Q: The target is a bacterial Lcl C-terminal domain-containing protein.

Target sequence: MVKATLYLPPSTFSLIVELGPSLLTVVKPQMQKPLTWTDPKTGLEWQYESPGKMTWYEAQEYAASLSLEGKKDWRIPTLAELESLLDRKKERSDGRPPMREEVPFGDNLSYWSSTTFERRTKSAWIVMFDGAYVLSYYKINPYYVRCVRG

Starting minibinder: QTEEEKIAYYNKLFEIFLRDFIARKKKAKDSKDAEKLEEIFDKVHELFNDVQQGEISEDEFRERLAKILKEAR

The predicted pose of the binder on its target:
């Protein structure tokens, strides 16, 4: 019988919680999420966790103010950079987006690119990872953001 | 109704349309059906940009949308 001990140290430590005198419940360690990921194919460094939805204008301000892993030269990715995360040959068997195998993040959300639609400058390009579609929409609408540097 | 409420309203409608479009694209059996869906999508997408940016009225949006969807059957 192993006795569980709760610690309140850094978030990377394991927590073991005892459920009653005869049971051991192992609480899976709270994994430290990486803050960034460097794409080995492009050399670009990507923000791992999106801050959520915002307008295109707010996204530019957010990127300009972002400090992540001591770096301050973050920006909103171009359309081409967002598309570089996709593997369009990959079959979708479970409703997940067709991300390249190396990409450790991915969801079926829609993300702003920095690329303005030239024929309608109040709109910018968006990648909808659900279905891997590219569309442009009015910059004051909120969509997800994932910054990049390089 | 404020401009912000109008923008949010049409964004919700656009998201519903996008979900329906994605579902239809997944069911398309050949490239001709897929091209027709893309053509319809482009027209509707432009209308949403037009109405949100004040380039057409809401009445005009409804009229044009209904026509596009009727012709898309």
């Amino acid at each position: 019988m192993v006795k569980a001990t709760l610690y309140l140290p850094p978030s990377t430590f394991s927590l073991i919680v005892e459920l009653g005198p005869s049971l051991l419940t192992v609480v899976k360690p709270q994994m430290q999420k990486p803050l960034t990921w460097t794409d080995p194919k492009t050399g670009l460094e990507w923000q791992y966790e999106s801050p959520g939805k915002m307008t295109w204008y707010e996204a530019q301000e957010y990127a300009a103010s972002l400090s992540l892993e001591g770096k301050k030269d973050w920006r909103i990715p171009t359309l081409a950079e967002l598309e570089s995360l996709l593997d369009r040959k990959k079959e979708r068997s479970d409703g997940r987006p067709p991300m390249r195998e190396e990409v450790p993040f991915g969801d079926n959300l829609s993300y702003w690119s920095s690329t303005t639609f030239e024929r309608r400058t109040k709109s910018a390009w968006i990648v909808m990872f659900d279905g891997a579609y590219v569309l442009s929409y009015y910059k004051i609408n909120p969509y997800y953001v994932r910054c990049v540097r390089g | 109704q404020t401009e912000e409420e109008k923008i949010a309203y049409y964004n919700k409608l656009f998201e519903i349309f996008l979900r329906d479009f994605i579902a239809r694209k997944k069911k398309a059996k050949d490239s001709k059906d897929a091209e027709k869906l893309e053509e319809i999508f482009d027209k509707v997408h432009e209308l949403f940009n037009d109405v949100q940016q004040g380039e057409i009225s809401e009445d005009e949006f409804r009229e044009r949308l209904a026509k596009i969807l009727k012709e898309a059957r």

All structures and binding outcomes here are computed, not measured.

How is the binder's N49Q+Q52N variant predicted to bind compared with the starting design?

A: More weakly. Both positions lie in helix 2. N49 hydrogen-bonds to the target's S123 and the backbone of S136 and Y138, while Q52 bonds to target Y137 and N141. Lengthening one amide and shortening the other may misalign these bonds, but the variant has no reliable placement to confirm it.

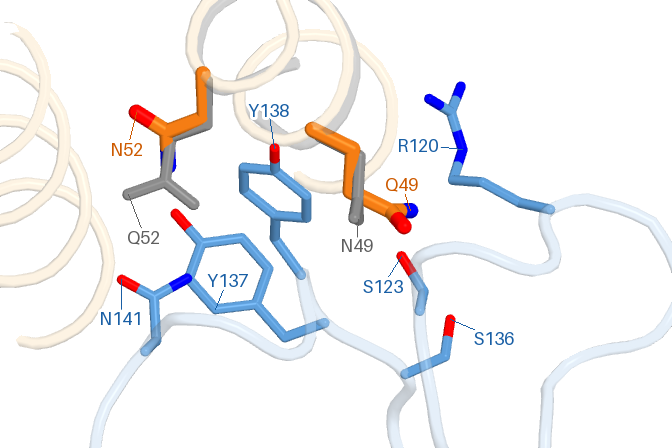
N49Q+Q52N laid onto the earlier pose near S123, S136, Y137 and N141, with old side chains gray, new ones orange and target residues blue. Each close-up shows one of several predicted models, with close polar atoms joined by dashes; the text goes by what most predictions agree on, which may be fewer bonds.

Q: Is E15F+Q53I predicted to damage the interface?

A: Yes, severely. E15, in helix 1, hydrogen-bonds to target Y143. Q53, in helix 2, bonds to target S123 and rests against R120, K122 and Y138. The new pose is uncertain, but neither hydrophobic side chain can make those bonds.

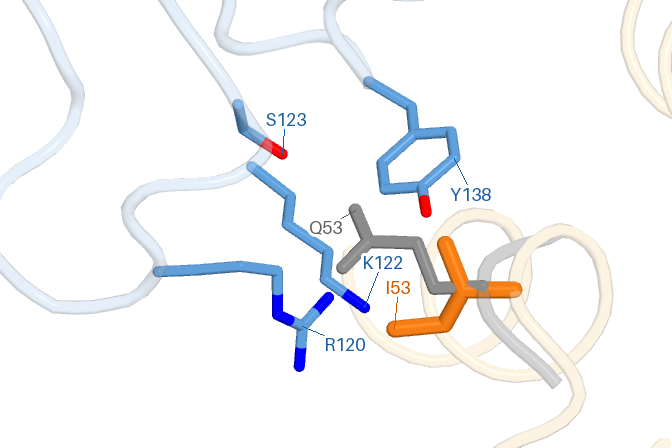
Q53I with target R120, K122, S123 and Y138.

Q: How does I22R+K25M look in the predictions?

A: Very poor. In helix 1, I22 packs against target Y133, which K25 only grazes. A charged arginine may suit that hydrophobic contact badly, though no clear pose emerges and K25M could also contribute.

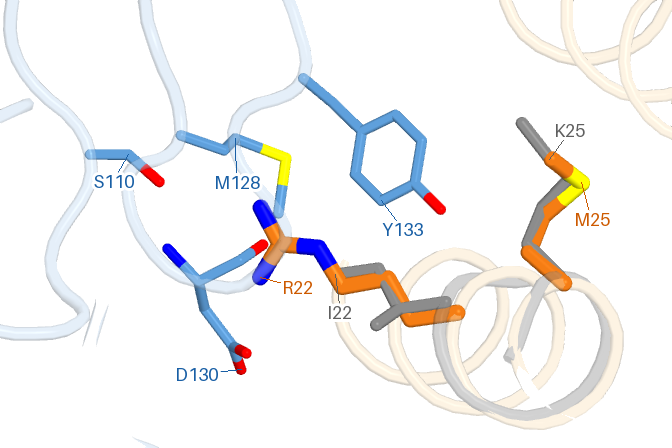
I22R+K25M laid onto the earlier pose near target M128, D130 and Y133.

Q: Is I22R+Q53L predicted to enhance affinity, reduce it or leave it alone?

A: To reduce it greatly. Arginine again replaces the isoleucine against target Y133, and leucine cannot keep Q53's bond to target S123. Either could matter, and the variant's placement is unresolved.

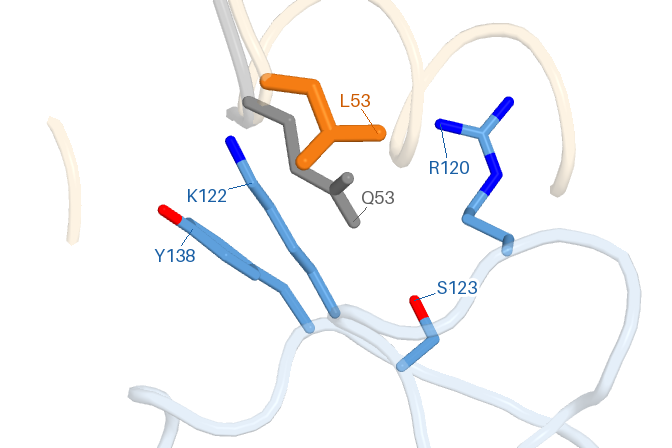
Q53L laid onto the earlier pose near target R120, K122, S123 and Y138.

Q: How does modelled binding of F14V+Q52K compare with the best design so far?

A: It is far weaker. F14, in helix 1, lies against target L135 and Y137, and valine offers much less surface. Lysine replaces Q52's amide with a charge beside target Y137 and N141. Without a dependable pose, both explanations are inferences.

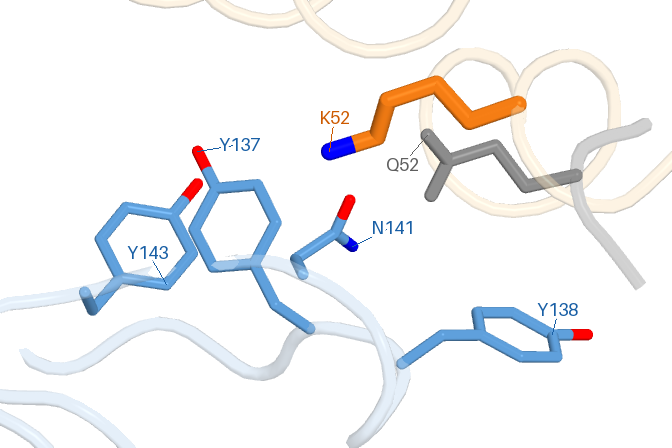
Q52K with target Y137, Y138, N141 and Y143.

Q: Would K26I+E55M be expected to harm binding?

A: Yes, badly. K26 in helix 1 just brushes target D130, and E55 in a loop just brushes target R120. Both mutations remove a charge complementary to its neighbor, but such faint contacts and an uncertain new pose leave the size of the drop unexplained.

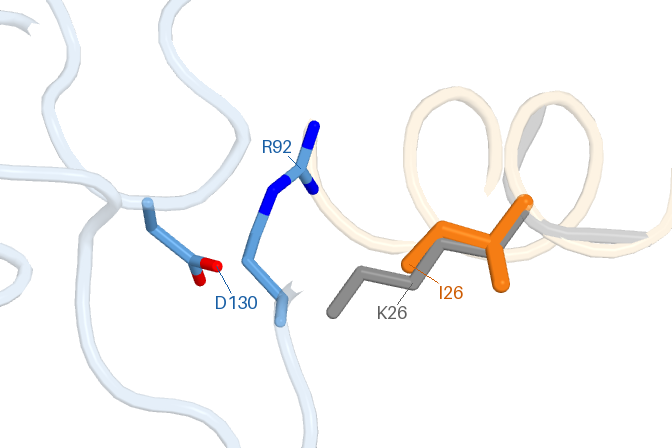
K26I laid onto the earlier pose near target R92 and D130.

Q: What is the outlook for F21S+E46Q?

A: Predicted binding deteriorates sharply. F21, in helix 1, packs against target Y133, and E46, in helix 2, forms a salt bridge with target R120. The variant cannot be placed reliably, but losing the ring, the charge or both could be responsible.

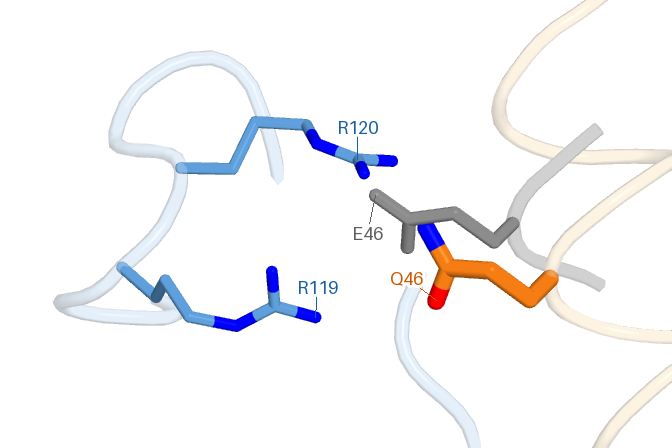
E46Q with target R119 and R120.

Q: How would you categorize the predicted effect of Q53M alone?

A: Affinity-reducing. Methionine has roughly glutamine's reach but lacks the amide that bonds to target S123. The pose is uncertain, yet this single mutation suggests that filling the space is not enough.

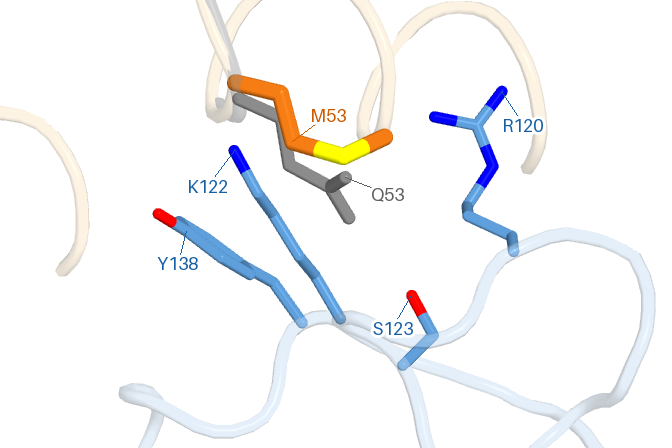
Q53M laid onto the earlier pose near target R120, K122, S123 and Y138.

Q: How is E46D+F48L expected to bind relative to the best design so far?

A: More weakly. Aspartate keeps E46's charge but may reach target R120 less easily, and leucine replaces the helix 2 ring that lies against target Y137. No trustworthy pose shows which matters.

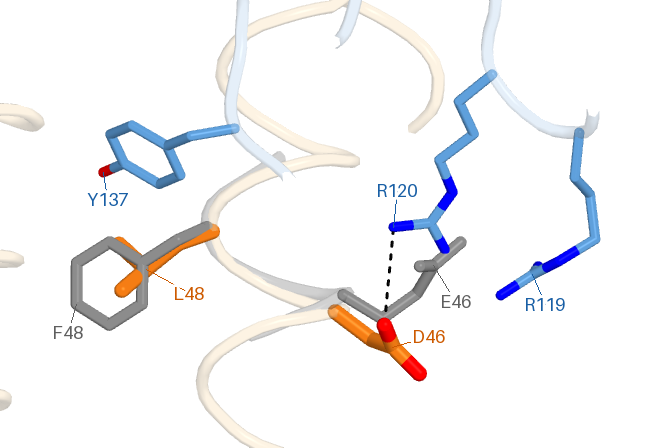
E46D+F48L with target R119, R120 and Y137.

Q: Do the predictions show E38K+N49Q damaging the interface?

A: No, binding likely benefits greatly, and this becomes the best design so far. In helix 2, E38 only skimmed target Y133, and K38 has no lasting contact. Q49 still meets target R120 and bonds to S123 and S136, giving up N49's contacts with Y137 and Y138.

Target Y137 also changes partners, losing its packing with binder F48 and Q52 while gaining packing from N11 and a hydrogen bond from E15. Binder N11 adds a bond to target N141. The longer amide may permit this rearrangement, but N49Q fared worse alongside Q52N, and neither mutation here is tested alone. Both carry forward.

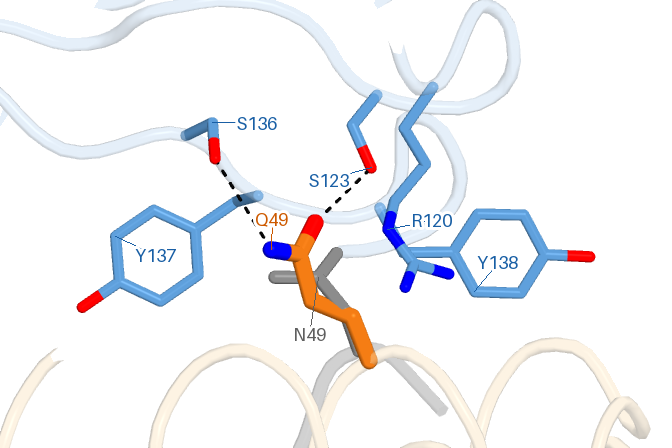
N49Q with target R120, S123, S136, Y137 and Y138.

Q: On that design, how does N11H+Q52M look?

A: Very poor, with much weaker predicted binding. N11, in helix 1, hydrogen-bonds to target N141 and Y143, and Q52 also bonds to N141. The pose is unresolved, but a bulkier ring and a nonpolar side chain may disrupt this polar cluster.

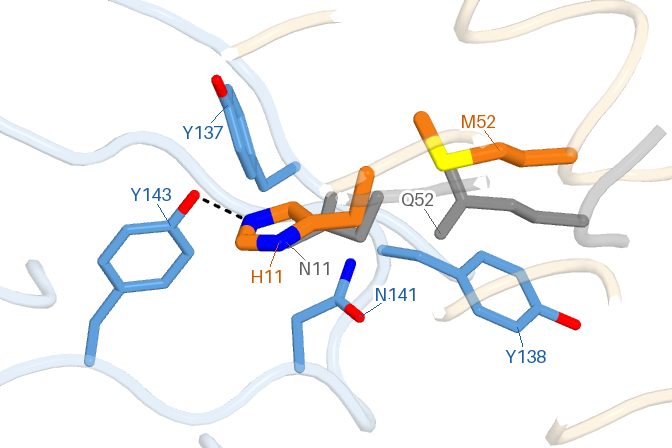
N11H+Q52M with target Y137, Y138, N141 and Y143.

Q: Which way does I22L+D42Y move predicted affinity?

A: Steeply down. I22 packed against target Y133, whereas L22 only grazes M128, D130 and Y133. In helix 2, D42 had no stable contact, while Y42 lies against target Y133 and L135. Binder F21 and K25 also engage Y133, but N11 and E15 lose hold of target Y137. The added contacts apparently fail to offset the lost ones.

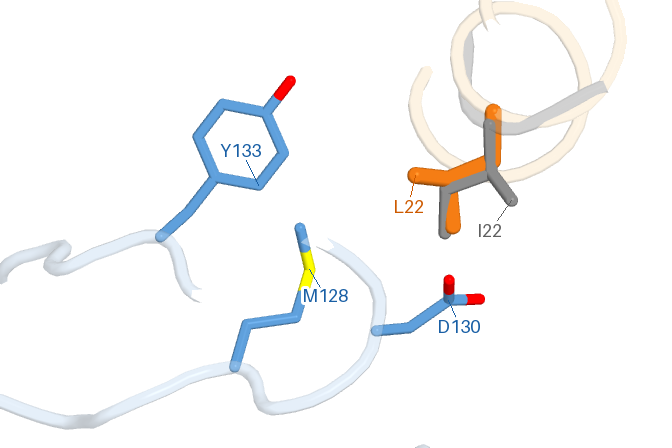
I22L near target M128, D130 and Y133, with the old binder laid onto the new pose.

Q: How does I22L+Q52M compare with the best design so far?

A: It is predicted to bind far more weakly. Leucine branches differently from isoleucine and may fit target Y133 less well, while methionine cannot keep Q52's bond to target N141. No settled pose separates the two effects.

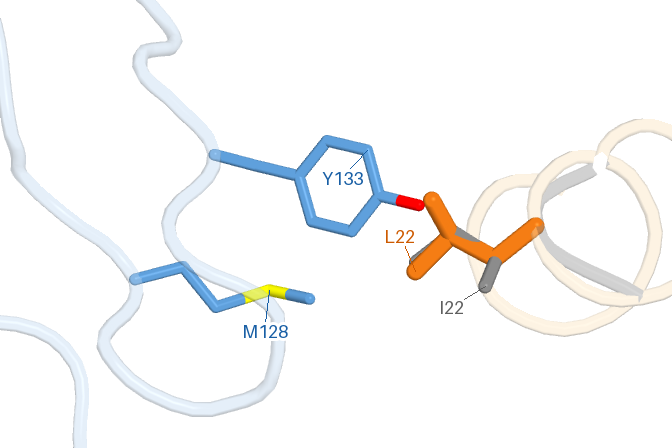
I22L laid onto the earlier pose near target M128 and Y133.

Q: Is N11H+H45V likely to hurt the modelled interface?

A: Yes, greatly. H11 keeps a bond to target N141 and touches P142, but loses the bond to Y143 and the packing on Y137. In helix 2, H45 bonded to the backbone of target S136; V45 instead packs against L135 and Y137. The binder shifts, with F14 gaining target L135, L18 losing it and E15 leaving Y137. Hydrophobic contact seems a poor substitute for the lost bonds.

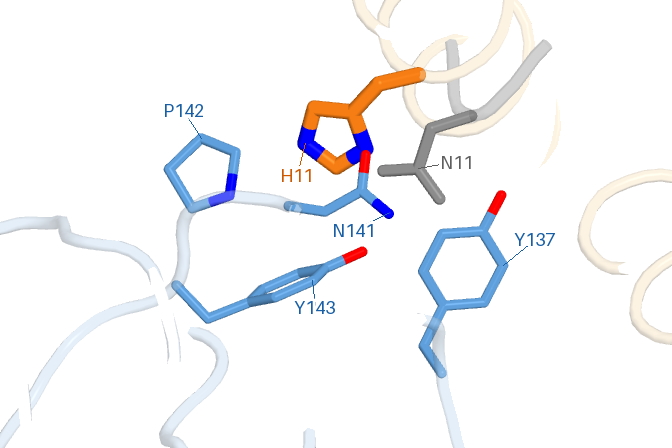
N11H with target Y137, N141, P142 and Y143.

Q: How does N11H+Q53M look for binding?

A: Very poor in the predictions. This time H11 keeps the bond to target Y143 but loses the one to N141, so histidine seems unable to serve both. M53 still rests against target R120 and Y138, without Q53's bonds to R120 and S123. Binder K25 gains target Y133, but E15 loses Y137 and Q49 loses R120.

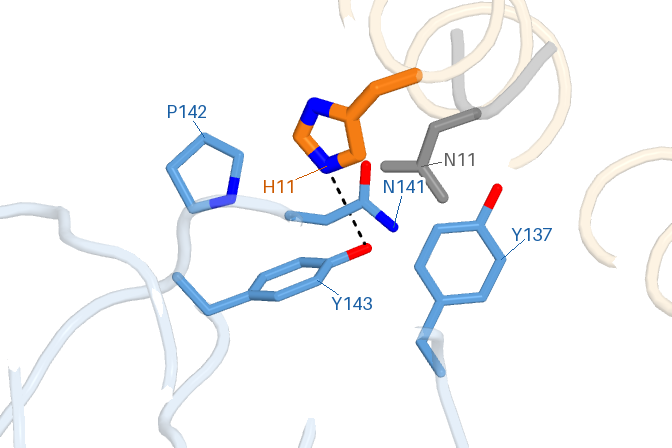
N11H with target Y137, N141, P142 and Y143.

Q: Where does E15D+Q53D fall for predicted affinity?

A: It is strongly affinity-reducing. E15 bonds to target Y137 and Y143, and Q53 to target R120 and S123. Aspartate is polar but shorter, so it may fall short at either site. The variant's placement is unclear.

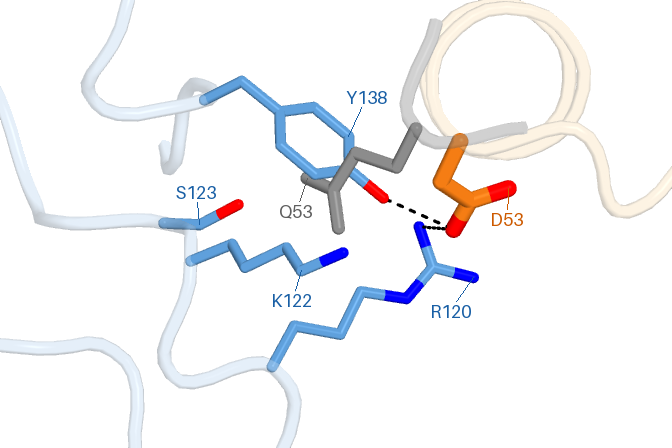
Q53D with target R120, K122, S123 and Y138.

Q: How does computed binding of E15L+Q53Y compare with the best design so far?

A: It is much weaker. Leucine cannot hydrogen-bond to E15's target tyrosines, and a rigid tyrosine at 53 probably cannot put its hydroxyl where the amide sat. There is no reliable pose to check this against.

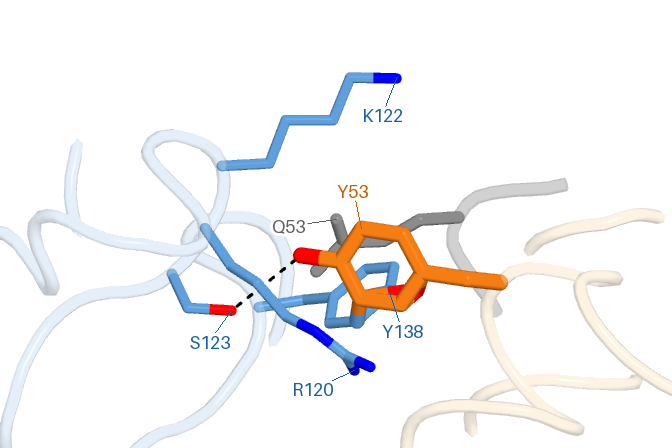
Q53Y with target R120, K122, S123 and Y138.

Q: Would Q53M alone damage the predicted interface of the best design so far?

A: Yes, severely. Q53 now bonds to target R120 as well as S123, and methionine can replace neither bond. Although the pose is uncertain, the result again points to a need for the amide.

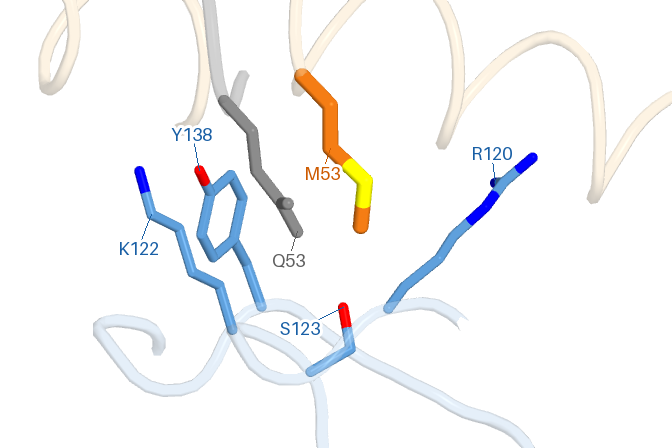
Q53M with target R120, K122, S123 and Y138.

Q: How does F14W look?

A: Promising: predicted binding improves, and the mutation is kept. F14 packed against target Y137. Tryptophan preserves that packing and adds a hydrogen bond to the same residue, plausibly through its ring NH, which phenylalanine lacks. As the only mutation, it earns the credit.

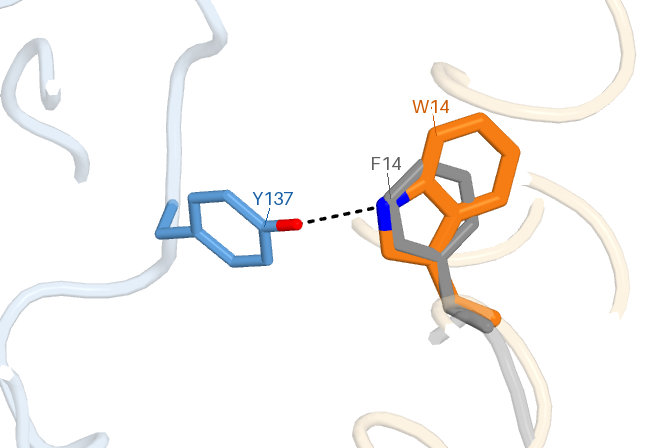
F14W with target Y137.

Q: Which design is best overall?

A: The one carrying F14W+E38K+N49Q, which is predicted to bind far better than the start, with a confidently modelled interface.

Final sequence: QTEEEKIAYYNKLWEIFLRDFIARKKKAKDSKDAEKLKEIFDKVHELFQDVQQGEISEDEFRERLAKILKEAR

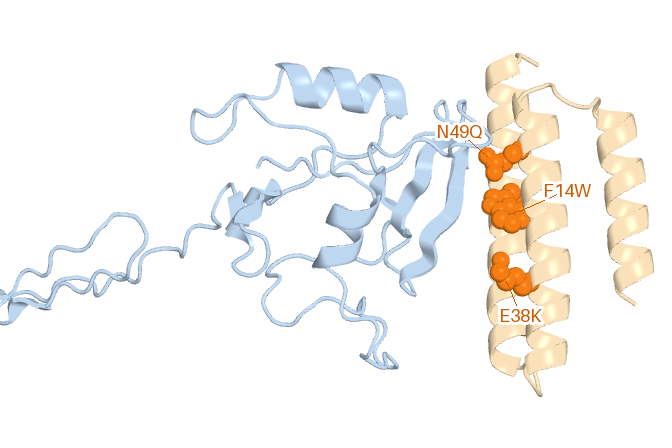
The final complex, with the target pale blue, the binder pale orange and side chains that differ from the start as orange spheres.

Q: What does this target want from a binder?

A: The predictions favor two helices that combine hydrophobic packing with well-placed polar groups. On helix 1, they favor tryptophan at 14 against target Y137, flanked by an amide at 11 and a long acid at 15 that both bond to target Y143. Aliphatic I7 covers target Y138 and I140, while L18 and I22, with F41 from helix 2, cover target M128, Y133 and L135.

On helix 2, they favor glutamines at 49 and 53 for target S123 and R120, another at 52 for target N141, and H45 for the backbone of target S136. Acidic E46 and D50 pair with target R120. K38 accompanies Q49 in the large gain, but its role is unexplained.

The predictions argue against replacing hydrogen-bonding side chains with hydrophobic ones, most clearly at 53. Shortening the polar side chains at 15, 46, 52 or 53, putting histidine at 11, changing I22 and shrinking the aromatics also fare badly, though those warnings rest on paired mutations.